# Side-chain replacements in a minibinder against Escherichia coli thioredoxin 2

Target, thioredoxin 2 from Escherichia coli O6:H1: MNTVCTHCQAINRIPDDRIEDAAKCGRCGHDLFDGEVINATGETLDKLLKDDLPVVIDFWAPWCGPCRNFAPIFEDVAQERSGKVRFVKVNTEAERELSSRFGIRSIPTIMIFKNGQVVDMLNGAVPKAPFDSWLNESL

Starting binder, 71 residues: DRLLDRIFRYFGLDGRQRRRFRRFYDRHGLEDFVRLRYDDYRRQFPDDPRRQFELIAEFFRSLFRIWRREQ

Predicted starting complex, target first:
Amino acid sequence: MNTVCTHCQAINRIPDDRIEDAAKCGRCGHDLFDGEVINATGETLDKLLKDDLPVVIDFWAPWCGPCRNFAPIFEDVAQERSGKVRFVKVNTEAERELSSRFGIRSIPTIMIFKNGQVVDMLNGAVPKAPFDSWLNESL
Amino acid sequence: DRLLDRIFRYFGLDGRQRRRFRRFYDRHGLEDFVRLRYDDYRRQFPDDPRRQFELIAEFFRSLFRIWRREQ
């Protein structure tokens, strides 16, 4: 499978059965699967969406209380699903073009991408168990 | 919960569906999440209670999808 390095955006080919073998990017040496939520900008998001793994994006803003309450849940799930799903966040205050492009009308909004296309979205934060359930059914 | 009853009427849930969804809603502590989100809509659109309701109803549409998948 092909995956995108979260540090340098180089495409890396990994055998599907070796994802958990602590793979490193062939270009920059950064761990490909460190369980971190990736901050994306207008300059990096399209590259990140080329990943063969599903990409889950949290669209948020610093002034949004519900967004801040959800962030730890999103981070926990990102750690648990490292190597299986990419977890990305977009600051809608900093990335107005991305917010407009994806039609974000309320925050937080969570979107699931497969093969560069939106396949599902959730208009709001939920507790971890329902969030996990939603991911399991949509991924 | 007056909001929840209004949502049930808006989406046309029958008595069995309402009882089952309430169990899901209570089990996952969703009341607090819904309240925070609705209060945020009230702050964003203070003069537009129709818009506030339409937005929270869209959130409930997502919750119903999750609930039905767990059934």
């Amino acid at each position: 499978m092909n995956t995108v390095c979260t540090h340098c955006q180089a495409i890396n080919r990994i055998p599907d059965d070796r994802i958990e073998d602590a793979a490193k990017c062939g270009r920059c040496g950064h761990d490909l699967f460190d369980g971190e939520v990736i901050n994306a900008t207008g300059e990096t998001l399209d590259k990140l969406l080329k990943d063969d793994l599903p990409v889950v994006i949290d669209f948020w803003a610093p002034w949004c209380g519900p967004c801040r309450n959800f962030a730890p849940i999103f981070e926990d799930v990102a750690q648990e699903r490292s190597g299986k799903v990419r977890f990305v966040k977009v600051n809608t205050e900093a990335e107005r073009e991305l917010s407009s492009r994806f039609g974000i009308r309320s925050i937080p909004t969570i979107m699931i991408f497969k093969n560069g296309q939106v396949v599902d979205m959730l208009n709001g934060a939920v507790p971890k168990a329902p969030f996990d359930s939603w991911l399991n059914e949509s991924l | 919960d007056r909001l929840l009853d209004r949502i049930f009427r808006y989406f046309g849930l029958d008595g069995r569906q309402r009882r089952r969804f309430r169990r899901f809603y209570d089990r996952h502590g969703l009341e607090d999440f819904v309240r925070l989100r609705y209060d945020d809509y009230r702050r964003q659109f203070p003069d537009d209670p129709r818009r506030q309701f339409e937005l929270i109803a869209e959130f409930f549409r997502s919750l119903f999808r999750i609930w039905r998948r767990e059934q």

The site on the target comprised Trp63 to Pro66, the Arg105 to Pro108 loop, a strand from Asp120 to Asn123, the Gly124 to Pro127 loop, and a helix bearing Pro130, Ser133, Trp134, Glu137 and Ser138. All structures and binding outcomes below were predicted computationally, and none was measured.

## The binder's third and fourth helices

Round 1 gave the binder alanine in place of Phe33, methionine in place of Phe59, valine in place of Ile66 and glutamine in place of Glu70, and predicted affinity decreased. Neither this variant nor the starting design could be placed reliably on the target, so contacts offered no explanation.

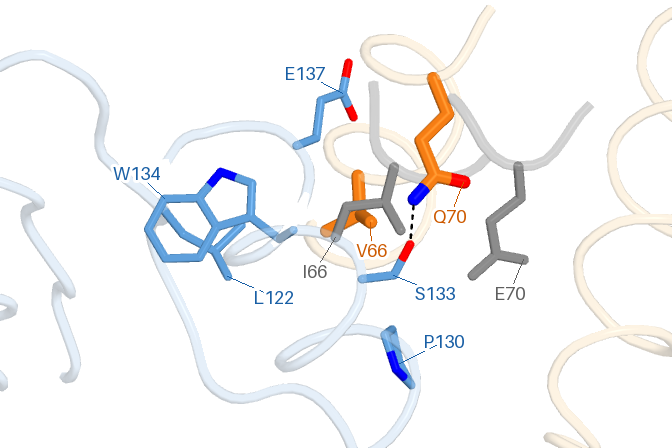
Valine in place of Ile66 and glutamine in place of Glu70, with old side chains gray, new ones orange, and target residues, including Leu122, Ser133 and Trp134, blue. The close-ups each come from a single predicted structure, whose polar contacts are dashed; only those that persist from model to model count as bonds in the text.

Round 2, with tryptophan in place of Ile66, was disfavored by the calculation. The binding mode remained uncertain, leaving the role of the larger side chain unknown.

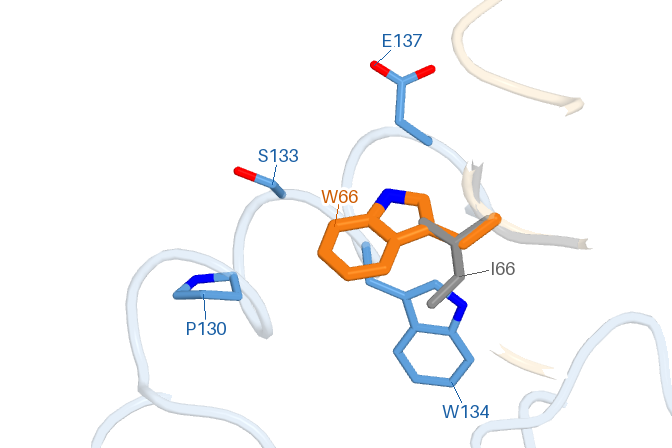
Tryptophan in place of Ile66 near target Pro130 and Trp134, with the earlier binder superposed on the new pose.

In round 3, isoleucine in place of Phe59 left computed binding about the same. Again no dependable pose emerged, and the starting design remained the running best.

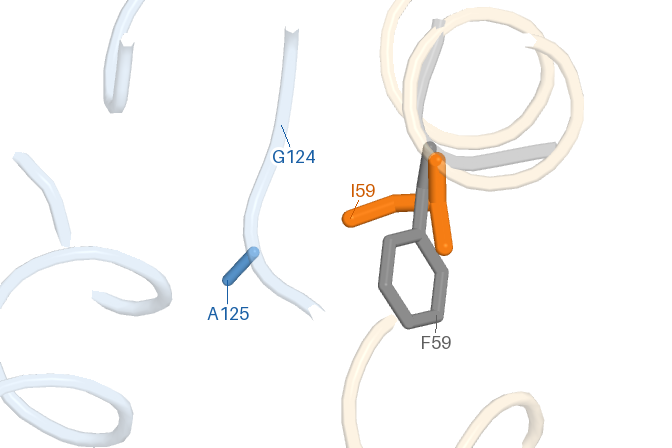
Isoleucine in place of Phe59 near target Gly124 and Ala125, with the earlier binder superposed on the new pose.

With valine in place of Leu36, the round 4 design was predicted to bind better and became the running best. The binder now adopted a well-defined pose, in which Val36 of its third helix rested against target Pro66. A shorter, β-branched side chain may have fitted the proline ring more readily than leucine did.

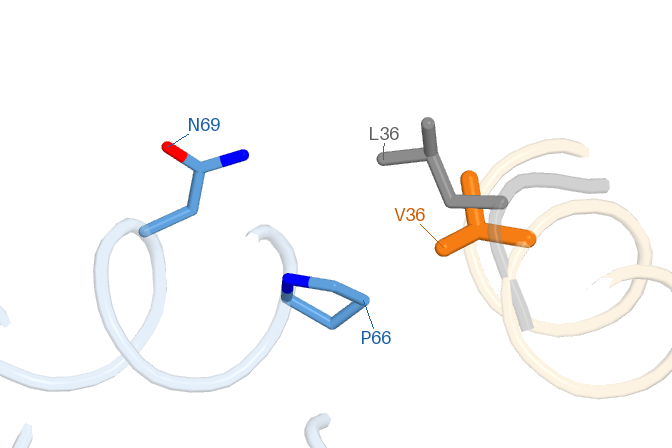
Valine in place of Leu36, with target Pro66 and Asn69.

## The target's loops and adjoining strand

Round 5 introduced glutamine in place of Phe33, and computed binding went down. The phenyl ring had covered target Ala125, Val126 and Pro127, whereas the variant had no settled pose. A flexible polar amide was probably a poor match for this nonpolar stretch.

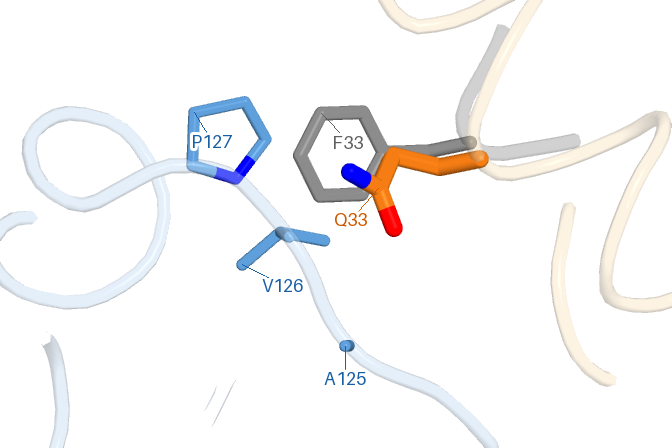
Glutamine in place of Phe33, with target Ala125, Val126 and Pro127.

Serine in place of Asp40, in round 6, was predicted to destabilize the complex. The aspartate had only grazed target Trp63 and Ile107, yet with serine the pose became uncertain. Such marginal contacts did not explain the loss, although serine's modest helix propensity may have contributed.

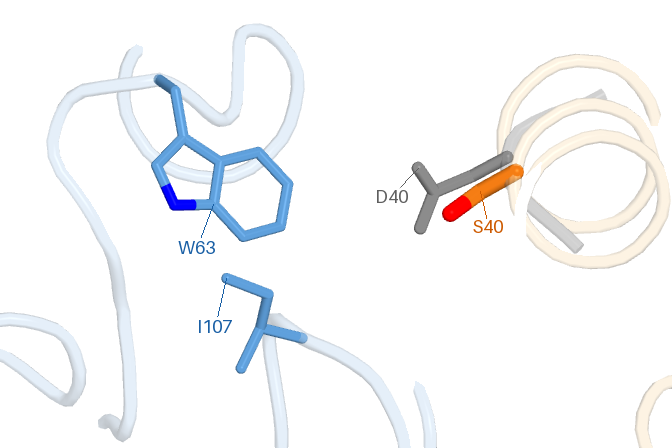
Serine in place of Asp40, with target Trp63 and Ile107.

Round 7 put phenylalanine in place of Asp40, with little change in predicted affinity. The ring lay against target Trp63, Cys64, Pro66 and Ile107, and the binder gained packing elsewhere on target Ile73, Leu122 and Ala125. However, binder Arg37 lost its contacts with target Ser106 and its hydrogen bond to the Pro108 backbone. Gains and losses may have cancelled, and Asp40 was retained.

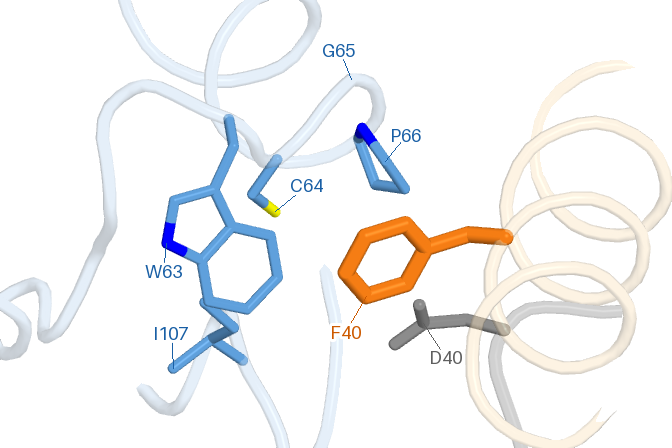
Phenylalanine in place of Asp40, with target Trp63, Cys64, Pro66 and Ile107.

Round 8 combined tyrosine in place of Gln44, histidine in place of Glu58, tyrosine in place of Phe59 and lysine in place of Arg69, and the design was predicted to bind worse. In the running best, Phe59 had lain along target Asn123, Gly124 and Val126, and binder Arg69 against target Glu137. Binder Gln44 had merely brushed target Arg105 and Ser106, as binder Glu58 had target Asn123. The variant lacked a reliable pose, and no single replacement could be blamed.

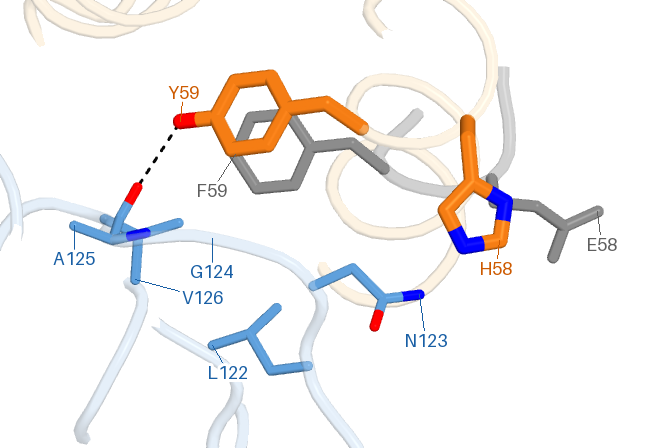
Tyrosine in place of Phe59 and histidine in place of Glu58, with target Leu122 to Val126.

In round 9, leucine in place of Arg65 was slightly disfavored. The arginine had formed a salt bridge with target Asp120, which an uncharged side chain could not supply, and the variant's placement was uncertain. This round alone did not establish that the lost charge was the cause.

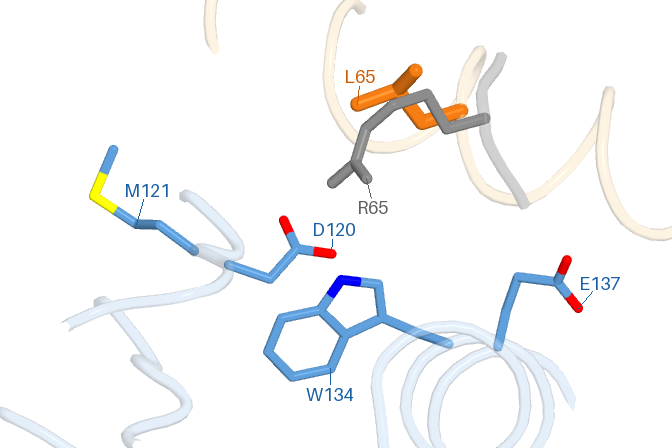
Leucine in place of Arg65, with target Asp120, Met121, Trp134 and Glu137.

Histidine in place of Phe33 made little difference to computed binding in round 10 and was not kept. The smaller ring still met target Val126 and Pro127, though not Ala125. Elsewhere, the binder gained hydrogen bonds to the backbone of target Met121 and Glu137, but its Arg51 approached the like-charged target Arg105 and its Arg37 lost packing against target Ser106. Set beside the glutamine result, this suggested that a flat ring mattered at binder position 33, even a polar one.

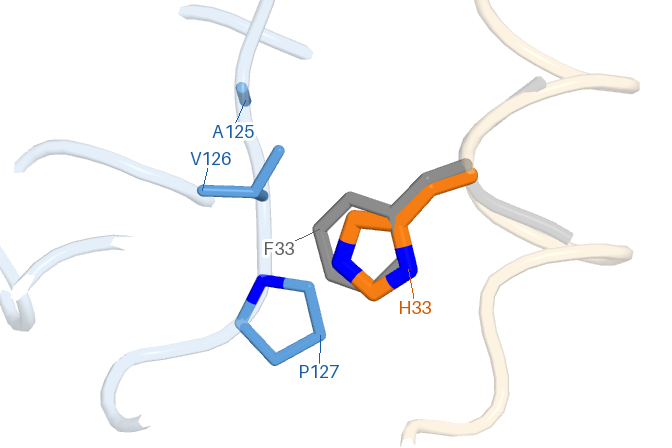
Histidine in place of Phe33, with target Ala125, Val126 and Pro127.

Round 11 tested isoleucine in place of Val36, and predicted affinity held roughly steady. Both β-branched residues contacted target Pro66, consistent with a preference for that shape over leucine's. New salt bridges to target Arg105 and Glu137 and a hydrogen bond to the Met121 backbone brought no evident benefit. The round 4 design remained the running best.

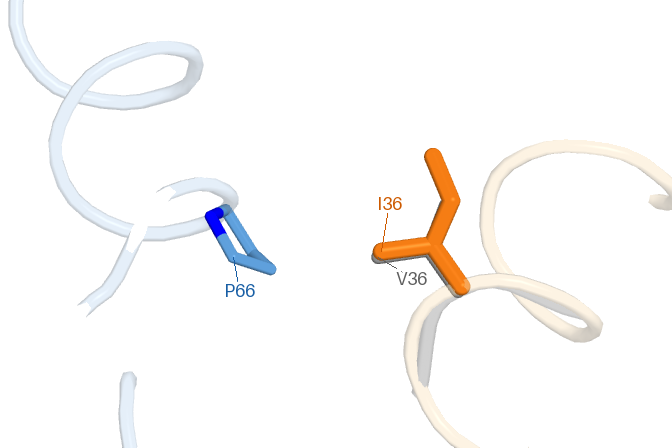
Isoleucine in place of Val36, with target Pro66.

Round 12 brought together tyrosine in place of Phe33, glutamine in place of Arg37, leucine in place of Phe64 and glutamine in place of Glu70. Predicted affinity increased greatly, and all four were carried forward.

Contacts changed most at binder position 37. The arginine had spread across target Ser106, Asn123 and Gly124, hydrogen bonding to Ser106 and to the backbone of Ile107, Pro108 and Asn123. Of these bonds, glutamine kept only the one to Ile107, and it leaned against target Pro66. Binder Tyr33 preserved the packing on target Ala125 to Pro127, and binder Gln70 the hydrogen bond to target Ser133. Neither residue at binder position 64 touched the target consistently.

Elsewhere, binder Asp40, Gln44 and Phe59 gained packing against target Pro66, Trp63 and Ala125, respectively, while binder Tyr41 lost a hydrogen bond to target Ser106. The third helix may have seated more closely, but the gain could not be assigned to any one replacement.

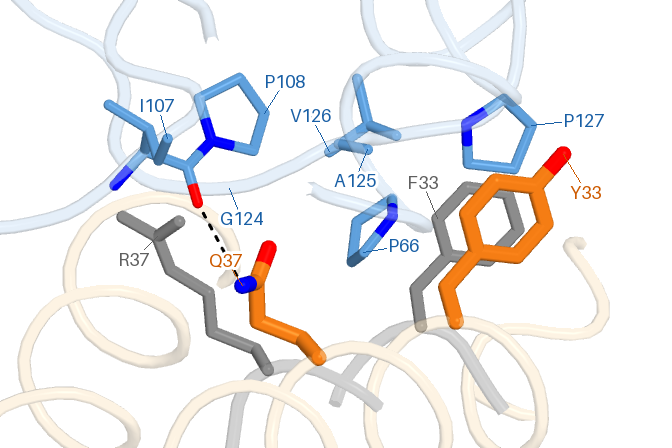
Glutamine in place of Arg37 and tyrosine in place of Phe33, with target Pro66, Ile107, Pro108 and Gly124 to Pro127.

## Target Asp120 and the neighboring helix

With valine in place of Arg65, round 13 left computed binding essentially level, and the running best stood. Valine made no lasting target contact, giving up both the salt bridge to Asp120 and a hydrogen bond to the Met121 backbone, while packing shifted around target Asn123 and Ala125. The arginine's polar contacts therefore seemed to provide little net benefit in this design.

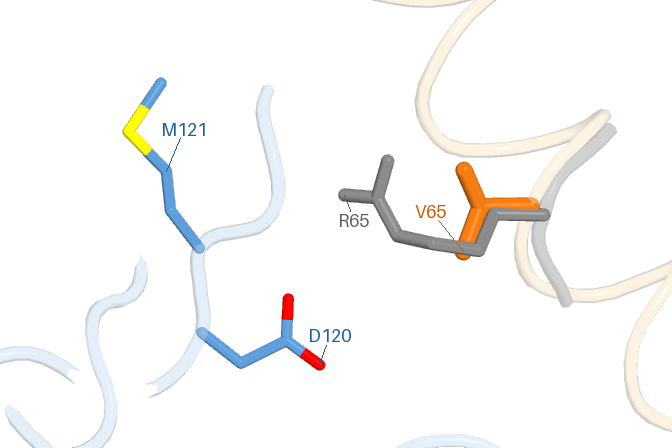
Valine in place of Arg65, with target Asp120 and Met121.

In round 14, lysine in place of Arg65 was predicted to stabilize the complex and was adopted. Lysine kept the same bonds to target Asp120 and Met121, so these alone did not explain the gain. Binder Ile66 newly reached target Leu122, while binder Phe59 lost contact with target Asn123. The slimmer charged group may have allowed better packing nearby while preserving the salt bridge.

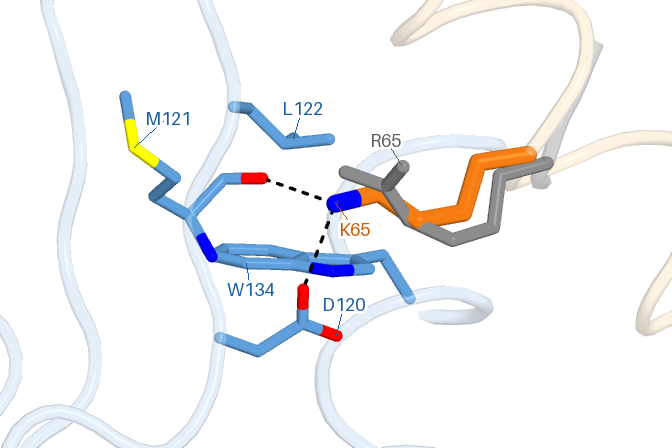
Lysine in place of Arg65, with target Asp120, Met121, Leu122 and Trp134.

Round 15 combined leucine in place of Asp40, glutamine in place of Phe59, valine in place of Ile66 and asparagine in place of Arg69, and computed binding went down sharply. Binder Asn69 still touched target Glu137 but lacked the arginine's salt bridge to Asp120 and hydrogen bond to Ser138. Binder Gln59 lay against target Asn123 and Gly124, exchanging the ring's packing on Ala125 for a backbone hydrogen bond. Binder position 40 moved from target Pro66 to Trp63, whereas binder Val66 still met target Leu122, Pro130 and Trp134. Added packing on target Pro130 and Ser133 did not compensate. Lost reach, charge and aromatic surface were plausible causes, though none was isolated.

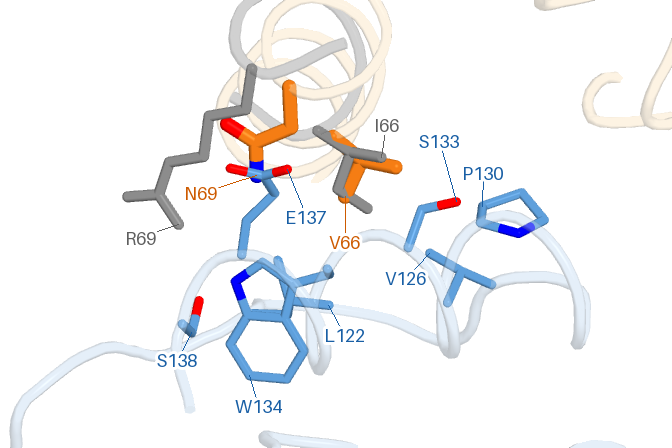
Valine in place of Ile66 and asparagine in place of Arg69, with target Leu122, Pro130, Trp134, Glu137 and Ser138.

## The interface as a whole

The best design overall came from round 14: DRLLDRIFRYFGLDGRQRRRFRRFYDRHGLEDYVRVQYDDYRRQFPDDPRRQFELIAEFFRSLLKIWRRQQ

It differed from the start by Tyr33, Val36, Gln37, Leu64, Lys65 and Gln70, and was predicted to bind far better, with a confidently modelled interface.

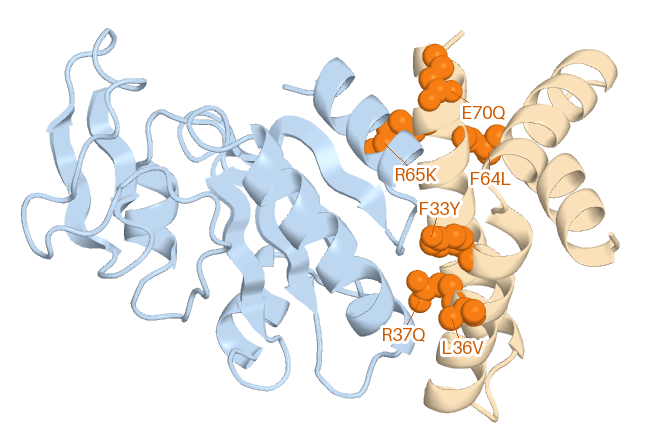
The whole final complex, with the target pale blue, the binder pale orange and side chains that differ from the start as orange spheres.

On the binder's third helix, the predictions favored an aromatic ring at position 33 over target Ala125 to Pro127, and a β-branched residue at position 36 against target Pro66. Glutamine at position 37, bonded to the backbone of target Ile107, was favored as part of a group.

On the fourth helix, lysine at position 65, facing target Asp120, was favored over arginine, although the salt bridge itself appeared dispensable. The best design also set nonpolar Phe59 against target Gly124 and Ala125, and nonpolar Ile66 against target Leu122, Pro130 and Trp134. Its long, cationic Arg69 reached target Asp120 and Glu137, and its polar Gln70 bonded to target Ser133. Support for these four choices came mainly from contacts and grouped replacements.

The calculation disfavored glutamine at binder position 33, leucine at 36, serine at 40 and, in the starting design, tryptophan at 66, along with both combinations that replaced Phe59 and Arg69 together. Additional contacts alone did not reliably increase predicted affinity.